Client: The target is the Knr4/Smi1-like domain-containing protein from Corynebacterium: MSEPNDDHLGEIVPCRFTEADFETGLACMPGWVPAEYRNFLEQHGVVHIAGVDWLSPASAPNSPFSVESGYEQLTQSAEMFGEDPDRWFPVAIFDLDEFALYHLKDDGSTEFGHFHFEDLEYVEGPFPTMTDWMRTYTEEI

My starting minibinder is: STAQILFIAFTIALYLRVRWHRIQRKRKKLGGAAGSLSEEDEKREAELEEAIAKRQKEPQEIYKKYIAELNQ

Backbone model:
């Protein structure tokens, strides 16, 4: 593990995105994604650490860290493995086919987890929300 | 800000667990035979397990400080 103040932290985007950032950067986001996601971005911003890339609404559209680019990557993975890309939405990228993501179930409810499309299974999850997933890293100590 | 510090700490913990899961996925693809991992991968797994255990306490301590500051 690298120290927090090392260049290993990669890129830290300010936690104060503008309304324009959300309007343009999240334009591709389907309406079923829970409102907690935007609240999360407003509260935390994003950070890039090697092998964990939180997607950013403030990144240029052609940046590999933009929400639009990450969603395009997820779409390719879902299609390759027989999933409907309109039912999935990524918030972070771990590898080519591996994401932290929301999933829209057939009954209209959503779930969240760390998912790998090659295996078509959750590495962690599913959880009811992203907040529930994050709590598994901070509780029980 | 304190919120950013907590998020960075969470992201570091996530990075460690993602790396640990990657080793478990490699083990699963080799058919579950523990003796199939290289010596380097076994060492890396042990280092990650130790780092994960240490990092589980850090987010809680930082969170406690953040809540204390907000209640001032």
């Amino acid at each position: 593990m690298s120290e927090p103040n090392d260049d290993h932290l990669g890129e830290i985007v300010p936690c104060r995105f503008t309304e324009a950032d959300f309007e343009t950067g999240l334009a591709c986001m389907p309406g079923w994604v829970p409102a907690e996601y935007r609240n999360f971005l407003e509260q935390h911003g994003v950070v890039h650490i090697a092998g964990v890339d939180w997607l950013s609404p403030a990144s240029a559209p052609n940046s590999p860290f933009s929400v639009e680019s990450g969603y395009e990557q997820l779409t390719q993975s879902a299609e390759m493995f027989g999933e409907d890309p309109d039912r999935w939405f990524p918030v972070a990228i771990f590898d080519l086919d591996e994401f932290a993501l929301y999933h829209l179930k057939d009954d209209g409810s959503t779930e969240f987890g760390h998912f790998h499309f090659e295996d078509l299974e959750y590495v962690e999850g599913p959880f009811p929300t992203m907040t529930d997933w994050m709590r598994t890293y901070t509780e029980e100590i | 800000s304190t919120a950013q510090i907590l998020f960075i700490a969470f992201t570091i913990a996530l990075y460690l667990r993602v790396r640990w899961h990657r080793i478990q996925r490699k083990r699963k693809k080799l058919g579950g035979a523990a003796g199939s991992l290289s010596e380097e991968d076994e060492k890396r797994e042990a280092e990650l397990e130790e780092a994960i255990a240490k990092r589980q306490k850090e987010p809680q301590e930082i969170y406690k400080k953040y809540i204390a500051e907000l209640n001032q």

Consultant: Every structure and effect on binding here is a computed prediction, not a measurement.

Client: After K28R and Q56N, how well does the binder bind?

Consultant: Probably less well. Binder position 28 loses its salt bridge to target Glu121, while the new Asn56 hydrogen-bonds to the backbone of target Ala50. The whole pose shifts too, so neither change can be blamed alone. The starting design remains the current lead.

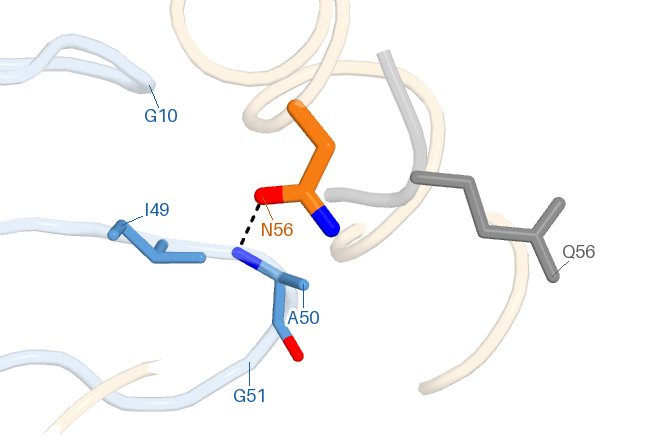
Q56N near target Ile49, Ala50 and Gly51, with the old binder overlaid on the new pose, the old side chain gray, the new orange and target residues blue. Here and below, any dashes link polar atoms that lie close in one sampled model; some don't hold up in repeat predictions, and the text doesn't count them.

Client: True or false: V18S with H21K weakens binding.

Consultant: True, it is predicted to be far weaker, with no reliable placement on the target. In the lead, Val18 rests against target Phe94, and His21 touches target Val123 and hydrogen-bonds to Glu124. Disturbing both sites on the first helix may be too much, and the pair is dropped.

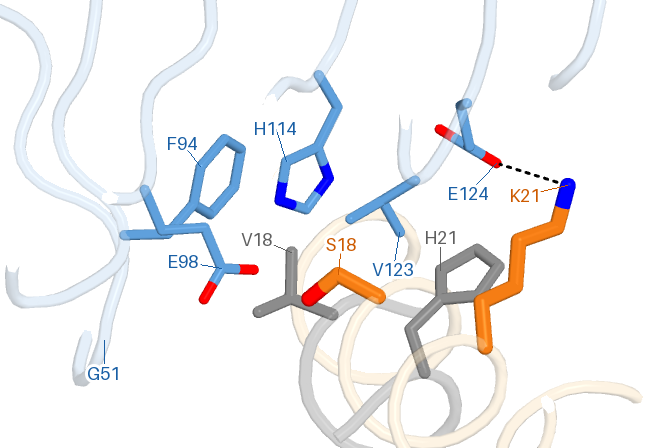
V18S and H21K with target Phe94, His114, Val123 and Glu124.

Client: Does A13L disrupt association with the target?

Consultant: No, it is expected to promote it. The binder's Ala13 only grazes target Tyr137, whereas leucine reaches the ring, plausibly burying more nonpolar surface. This becomes the current lead.

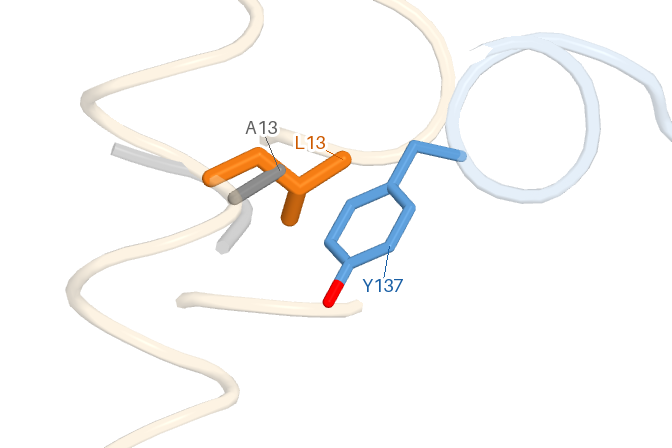
A13L beside target Tyr137.

Client: How well does it bind after I5E?

Consultant: Probably better, so Glu5 is kept. Neither residue at this first-helix position contacts the target consistently. Binder Val18 picks up target His114 farther along, but the contacts offer no clear explanation.

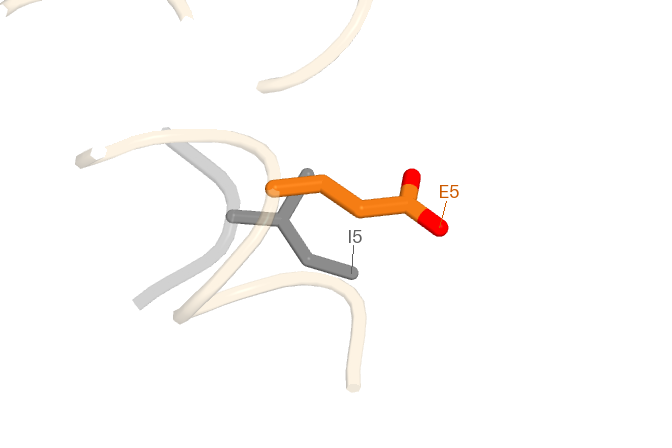
I5E, with no target residue close enough to draw.

Client: True or false: T2I makes it a weaker binder.

Consultant: False; predicted binding barely shifts. At the start of the first helix, neither threonine nor isoleucine has a lasting target contact. Thr2 stays.

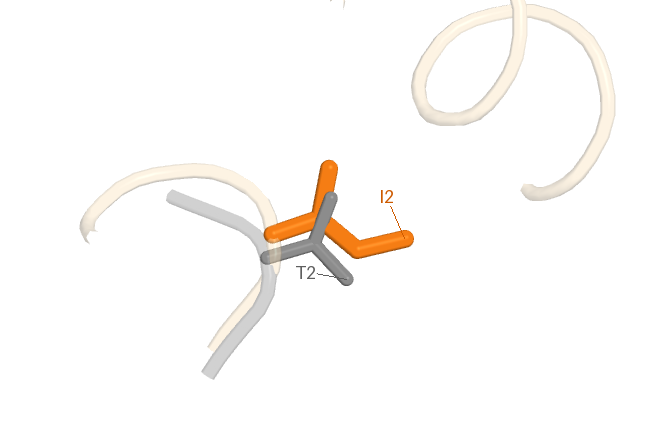
T2I, with no target residue within drawing range.

Client: Does L14Y disrupt the association?

Consultant: No, it is predicted to be about the same. Binder Leu14 sits among target Val52, Phe94, Trp133 and Tyr137. Tyrosine keeps these, adds Trp54 and hydrogen-bonds to His114. This hydrophobic patch seems to accept a larger ring without rewarding it, so Leu14 stays.

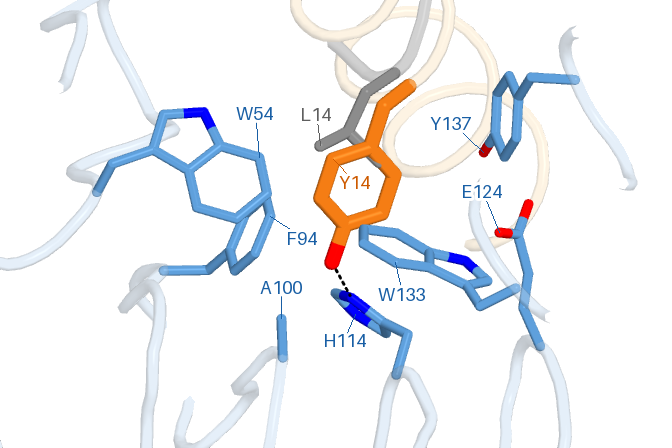
L14Y among target Trp54, Phe94, His114, Trp133 and Tyr137.

Client: What about binding after L14Q and R55S?

Consultant: Probably far worse, and neither is kept. Binder Gln14 hydrogen-bonds to target Trp54 but loses Phe94. The binder's Phe10 and Thr11 lose their contacts with Trp54, and its Tyr15 leaves target Val52. Position 55, on the second helix, has no stable contact either way. A polar amide in the hydrophobic patch is the likelier cause, though it is not tested alone.

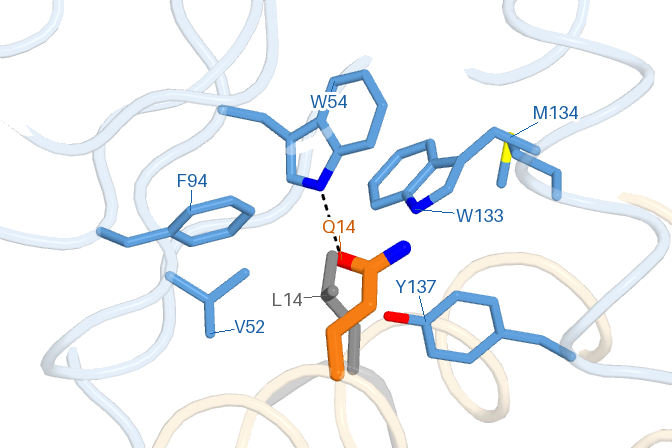
L14Q among target Val52, Trp54, Phe94, Trp133 and Tyr137.

Client: True or false: K29R weakens binding.

Consultant: False; the prediction hardly moves. Binder Lys29 forms a salt bridge with target Asp119, and arginine reaches Glu118 as well. Either positive side chain appears to suit this acidic loop, and the lead keeps lysine.

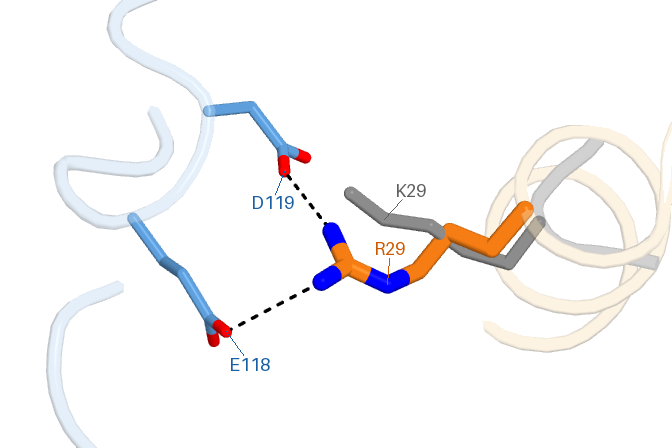
K29R with target Glu118 and Asp119.

Client: Do L13V and Y15S disrupt the association?

Consultant: No, they are predicted to promote it, and both join the lead. Binder Val13 still touches target Tyr137. Ser15 gives up the tyrosine's packing against target His8, Ile49, Ala50 and Val52, and instead hydrogen-bonds to the Ala50 backbone. This round cannot show which change helps.

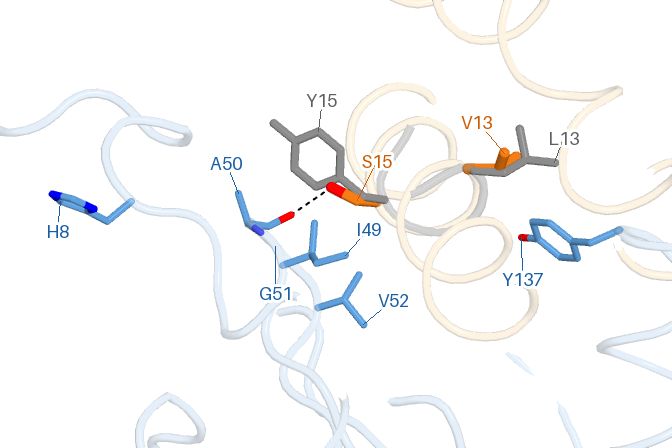
L13V and Y15S with target His8, Ile49, Ala50, Val52 and Tyr137.

Client: After Q4S, how well does it bind?

Consultant: Probably about as well as before. Glutamine and serine at binder position 4 both just brush target Pro14, so little seems at stake. Gln4 stays.

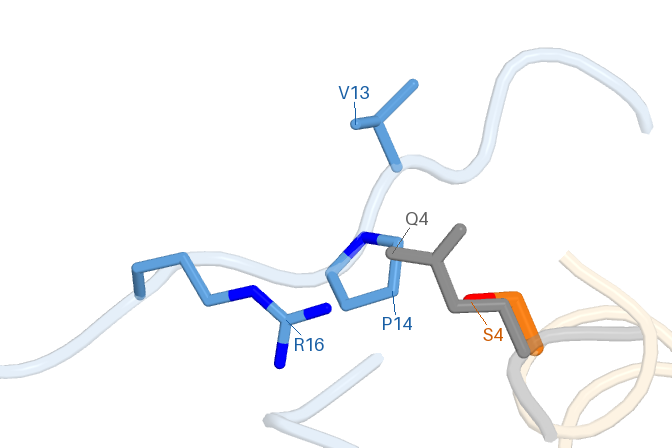
Q4S near target Val13, Pro14 and Arg16.

Client: True or false: V18E with Q60S makes it weaker.

Consultant: True, according to the prediction, so both are dropped. Binder Glu18 still touches target Phe94 and adds His114, but brings a negative charge near Glu98, which loses its salt bridge to binder Arg22. On the second helix, Gln60 lies against target Thr138, Glu139 and Glu140 and hydrogen-bonds to the Glu139 backbone; serine retains only Thr138. Either change could be costly.

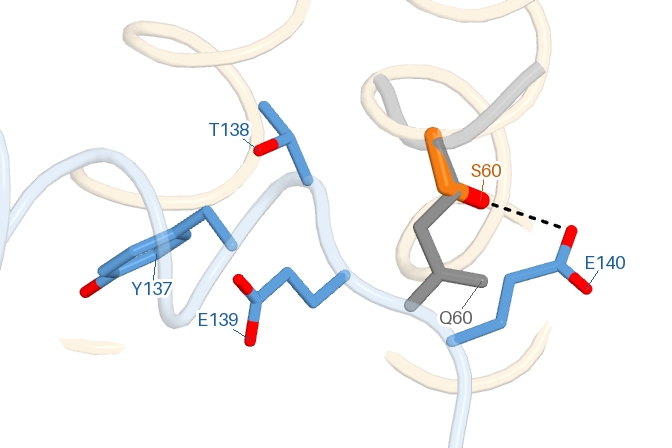
Q60S with target Tyr137, Thr138, Glu139 and Glu140.

Client: Does Q60N disrupt the association?

Consultant: Yes, it is expected to, so Gln60 stays. Like serine, asparagine touches only target Thr138. It has glutamine's amide but is one carbon shorter, which suggests that reach matters here. Shortening this side chain may also explain some of the previous round's loss.

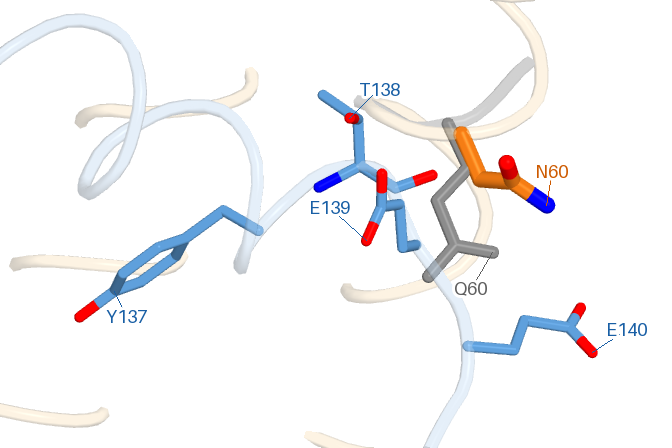
Q60N with target Tyr137, Thr138, Glu139 and Glu140.

Client: How well does it bind after H21R?

Consultant: Probably about as well. Arginine keeps the contact with target Val123 but loses histidine's hydrogen bond to Glu124. Elsewhere, the binder's salt bridges to target Glu98 and Glu121 disappear, while contacts with Ala50 and Ile141 appear, perhaps compensating. His21 stays, though it does not seem essential.

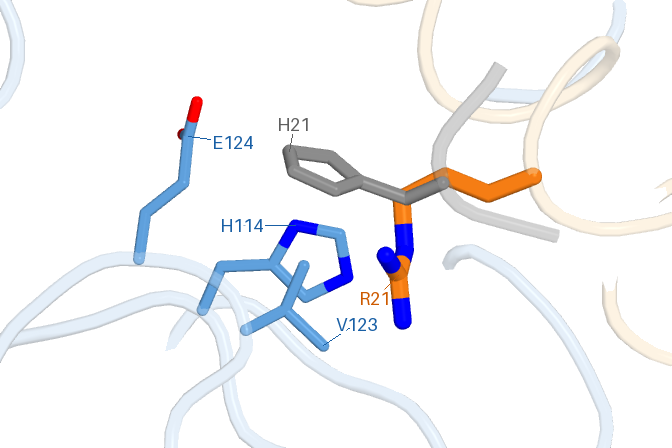
H21R with target His114, Val123 and Glu124.

Client: True or false: A3N weakens binding.

Consultant: False; computed binding is much the same. The backbone of binder Ala3 hydrogen-bonds to target His44, whereas Asn3 rests against Gln43. That looks like an even trade, and Ala3 stays.

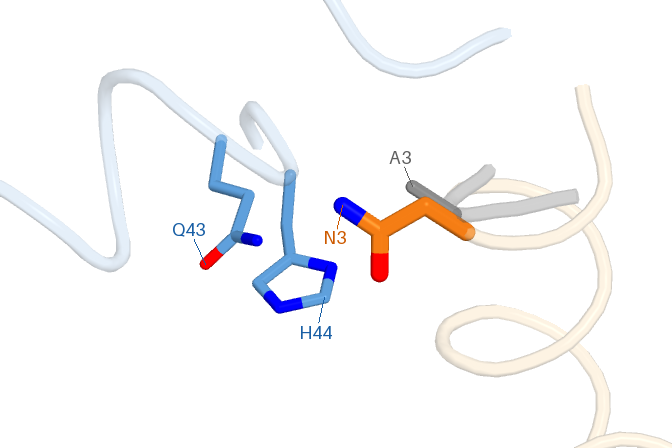
A3N beside target Gln43 and His44.

Client: Does S15Y disrupt the association?

Consultant: No, it is modelled as essentially unaffected. The restored tyrosine swaps the hydrogen bond to target Ala50 for packing against Ile49, Ala50 and Val52. Since either residue serves, the earlier paired gain more likely comes from L13V, although the contacts do not show why valine beats leucine. Ser15 stays.

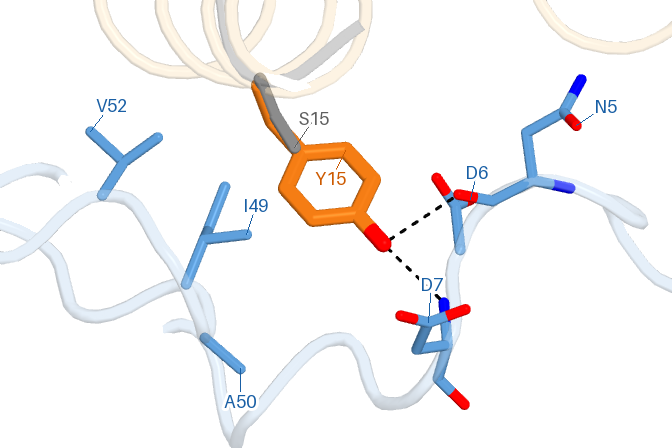
S15Y with target Ile49, Ala50 and Val52.

Client: After K28Q, how well does it bind?

Consultant: Probably about as well, even though binder position 28 loses its salt bridge to target Glu121. That bridge appears dispensable, so its loss is unlikely to explain the first round by itself. The lead keeps Lys28.

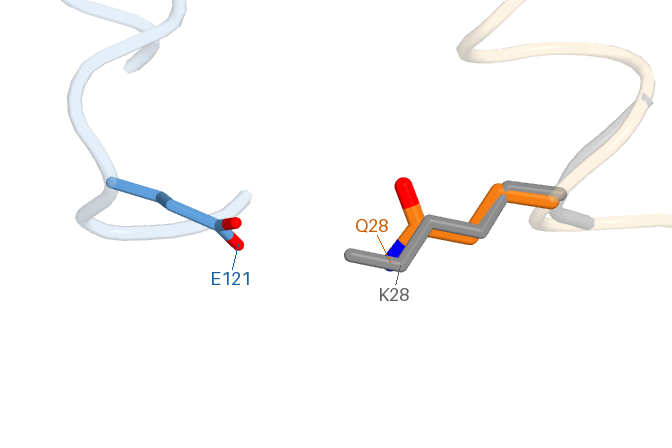
K28Q near target Glu121.

Client: True or false: I8V makes it a weaker binder.

Consultant: False; little change is predicted. Valine keeps the contact with target Ile12 and adds Pro14. Either branched hydrophobic side chain seems to fit against this loop, and binder Ile8 stays.

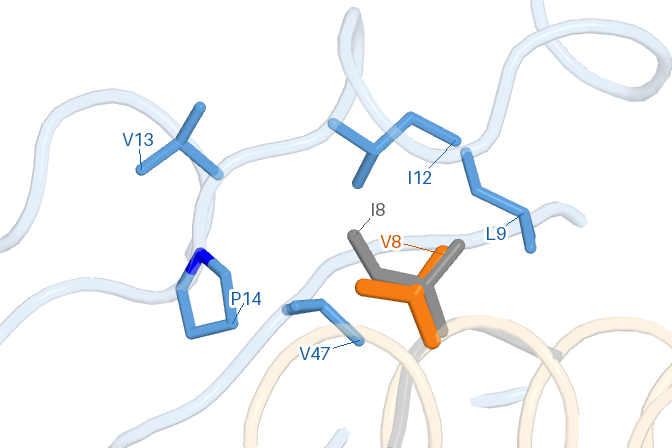
I8V with target Ile12, Pro14 and Val47.

Client: Does T11L disrupt the association?

Consultant: No, the predicted association is about level. Binder Thr11 touches target Val47, Ile49 and Val52 and hydrogen-bonds to Trp54. Leucine loses Val52 and that bond but packs against Trp54, which may make up the difference. Thr11 stays.

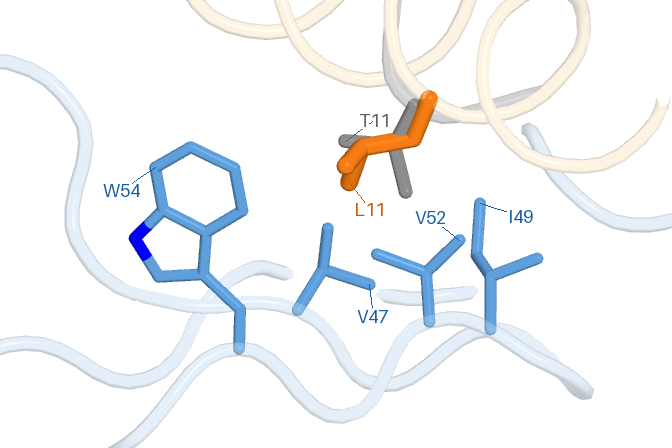
T11L among target Val47, Ile49, Val52 and Trp54.

Client: Which design is best overall?

Consultant: The current lead, carrying I5E, A13V and Y15S relative to the start. It is predicted to bind far better than the starting design, with a confidently modelled interface.

Its sequence is: STAQELFIAFTIVLSLRVRWHRIQRKRKKLGGAAGSLSEEDEKREAELEEAIAKRQKEPQEIYKKYIAELNQ

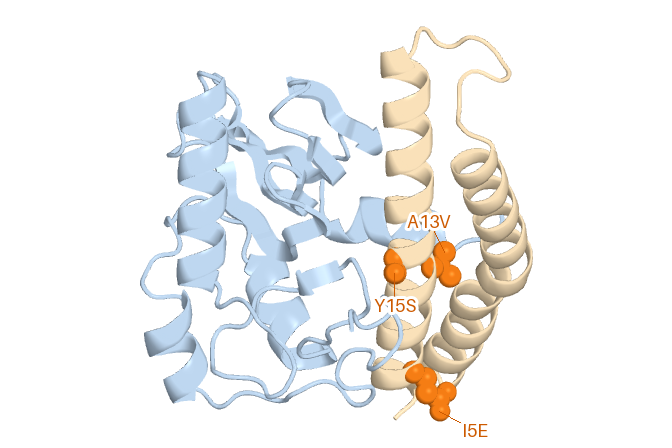
The final complex, with the target pale blue, the binder pale orange and side chains that differ from the start as orange spheres.

Client: What does this target want from a binder?

Consultant: The predictions favor a helix with a hydrophobic face followed by a positively charged stretch. Binder Phe7, Phe10, Thr11, Leu14 and Val18 cover a patch that includes target Phe40, Val47, Val52, Trp54, Phe94, Trp133 and Tyr137, though the two phenylalanines are never varied. Position 14 takes leucine or tyrosine, 11 threonine or leucine, and 15 serine or tyrosine. Position 13 favors a hydrophobic side chain that reaches target Tyr137, apparently valine most of all. Glutamate is favored over isoleucine at 5, for unclear reasons.

Binder Arg17, Arg22 and Arg25, also untested, pair with target Glu124, Asp95, Glu98, Glu118 and Asp119, while positions 21, 28 and 29 tolerate some substitution. On the second helix, position 60 favors glutamine, long enough to reach the backbone of target Glu139.

The predictions argue against shortening Gln60. Less certainly, since those changes come in pairs, they argue against glutamine at 14 and serine or glutamate at 18. Extra contacts alone are no promise of better predicted binding.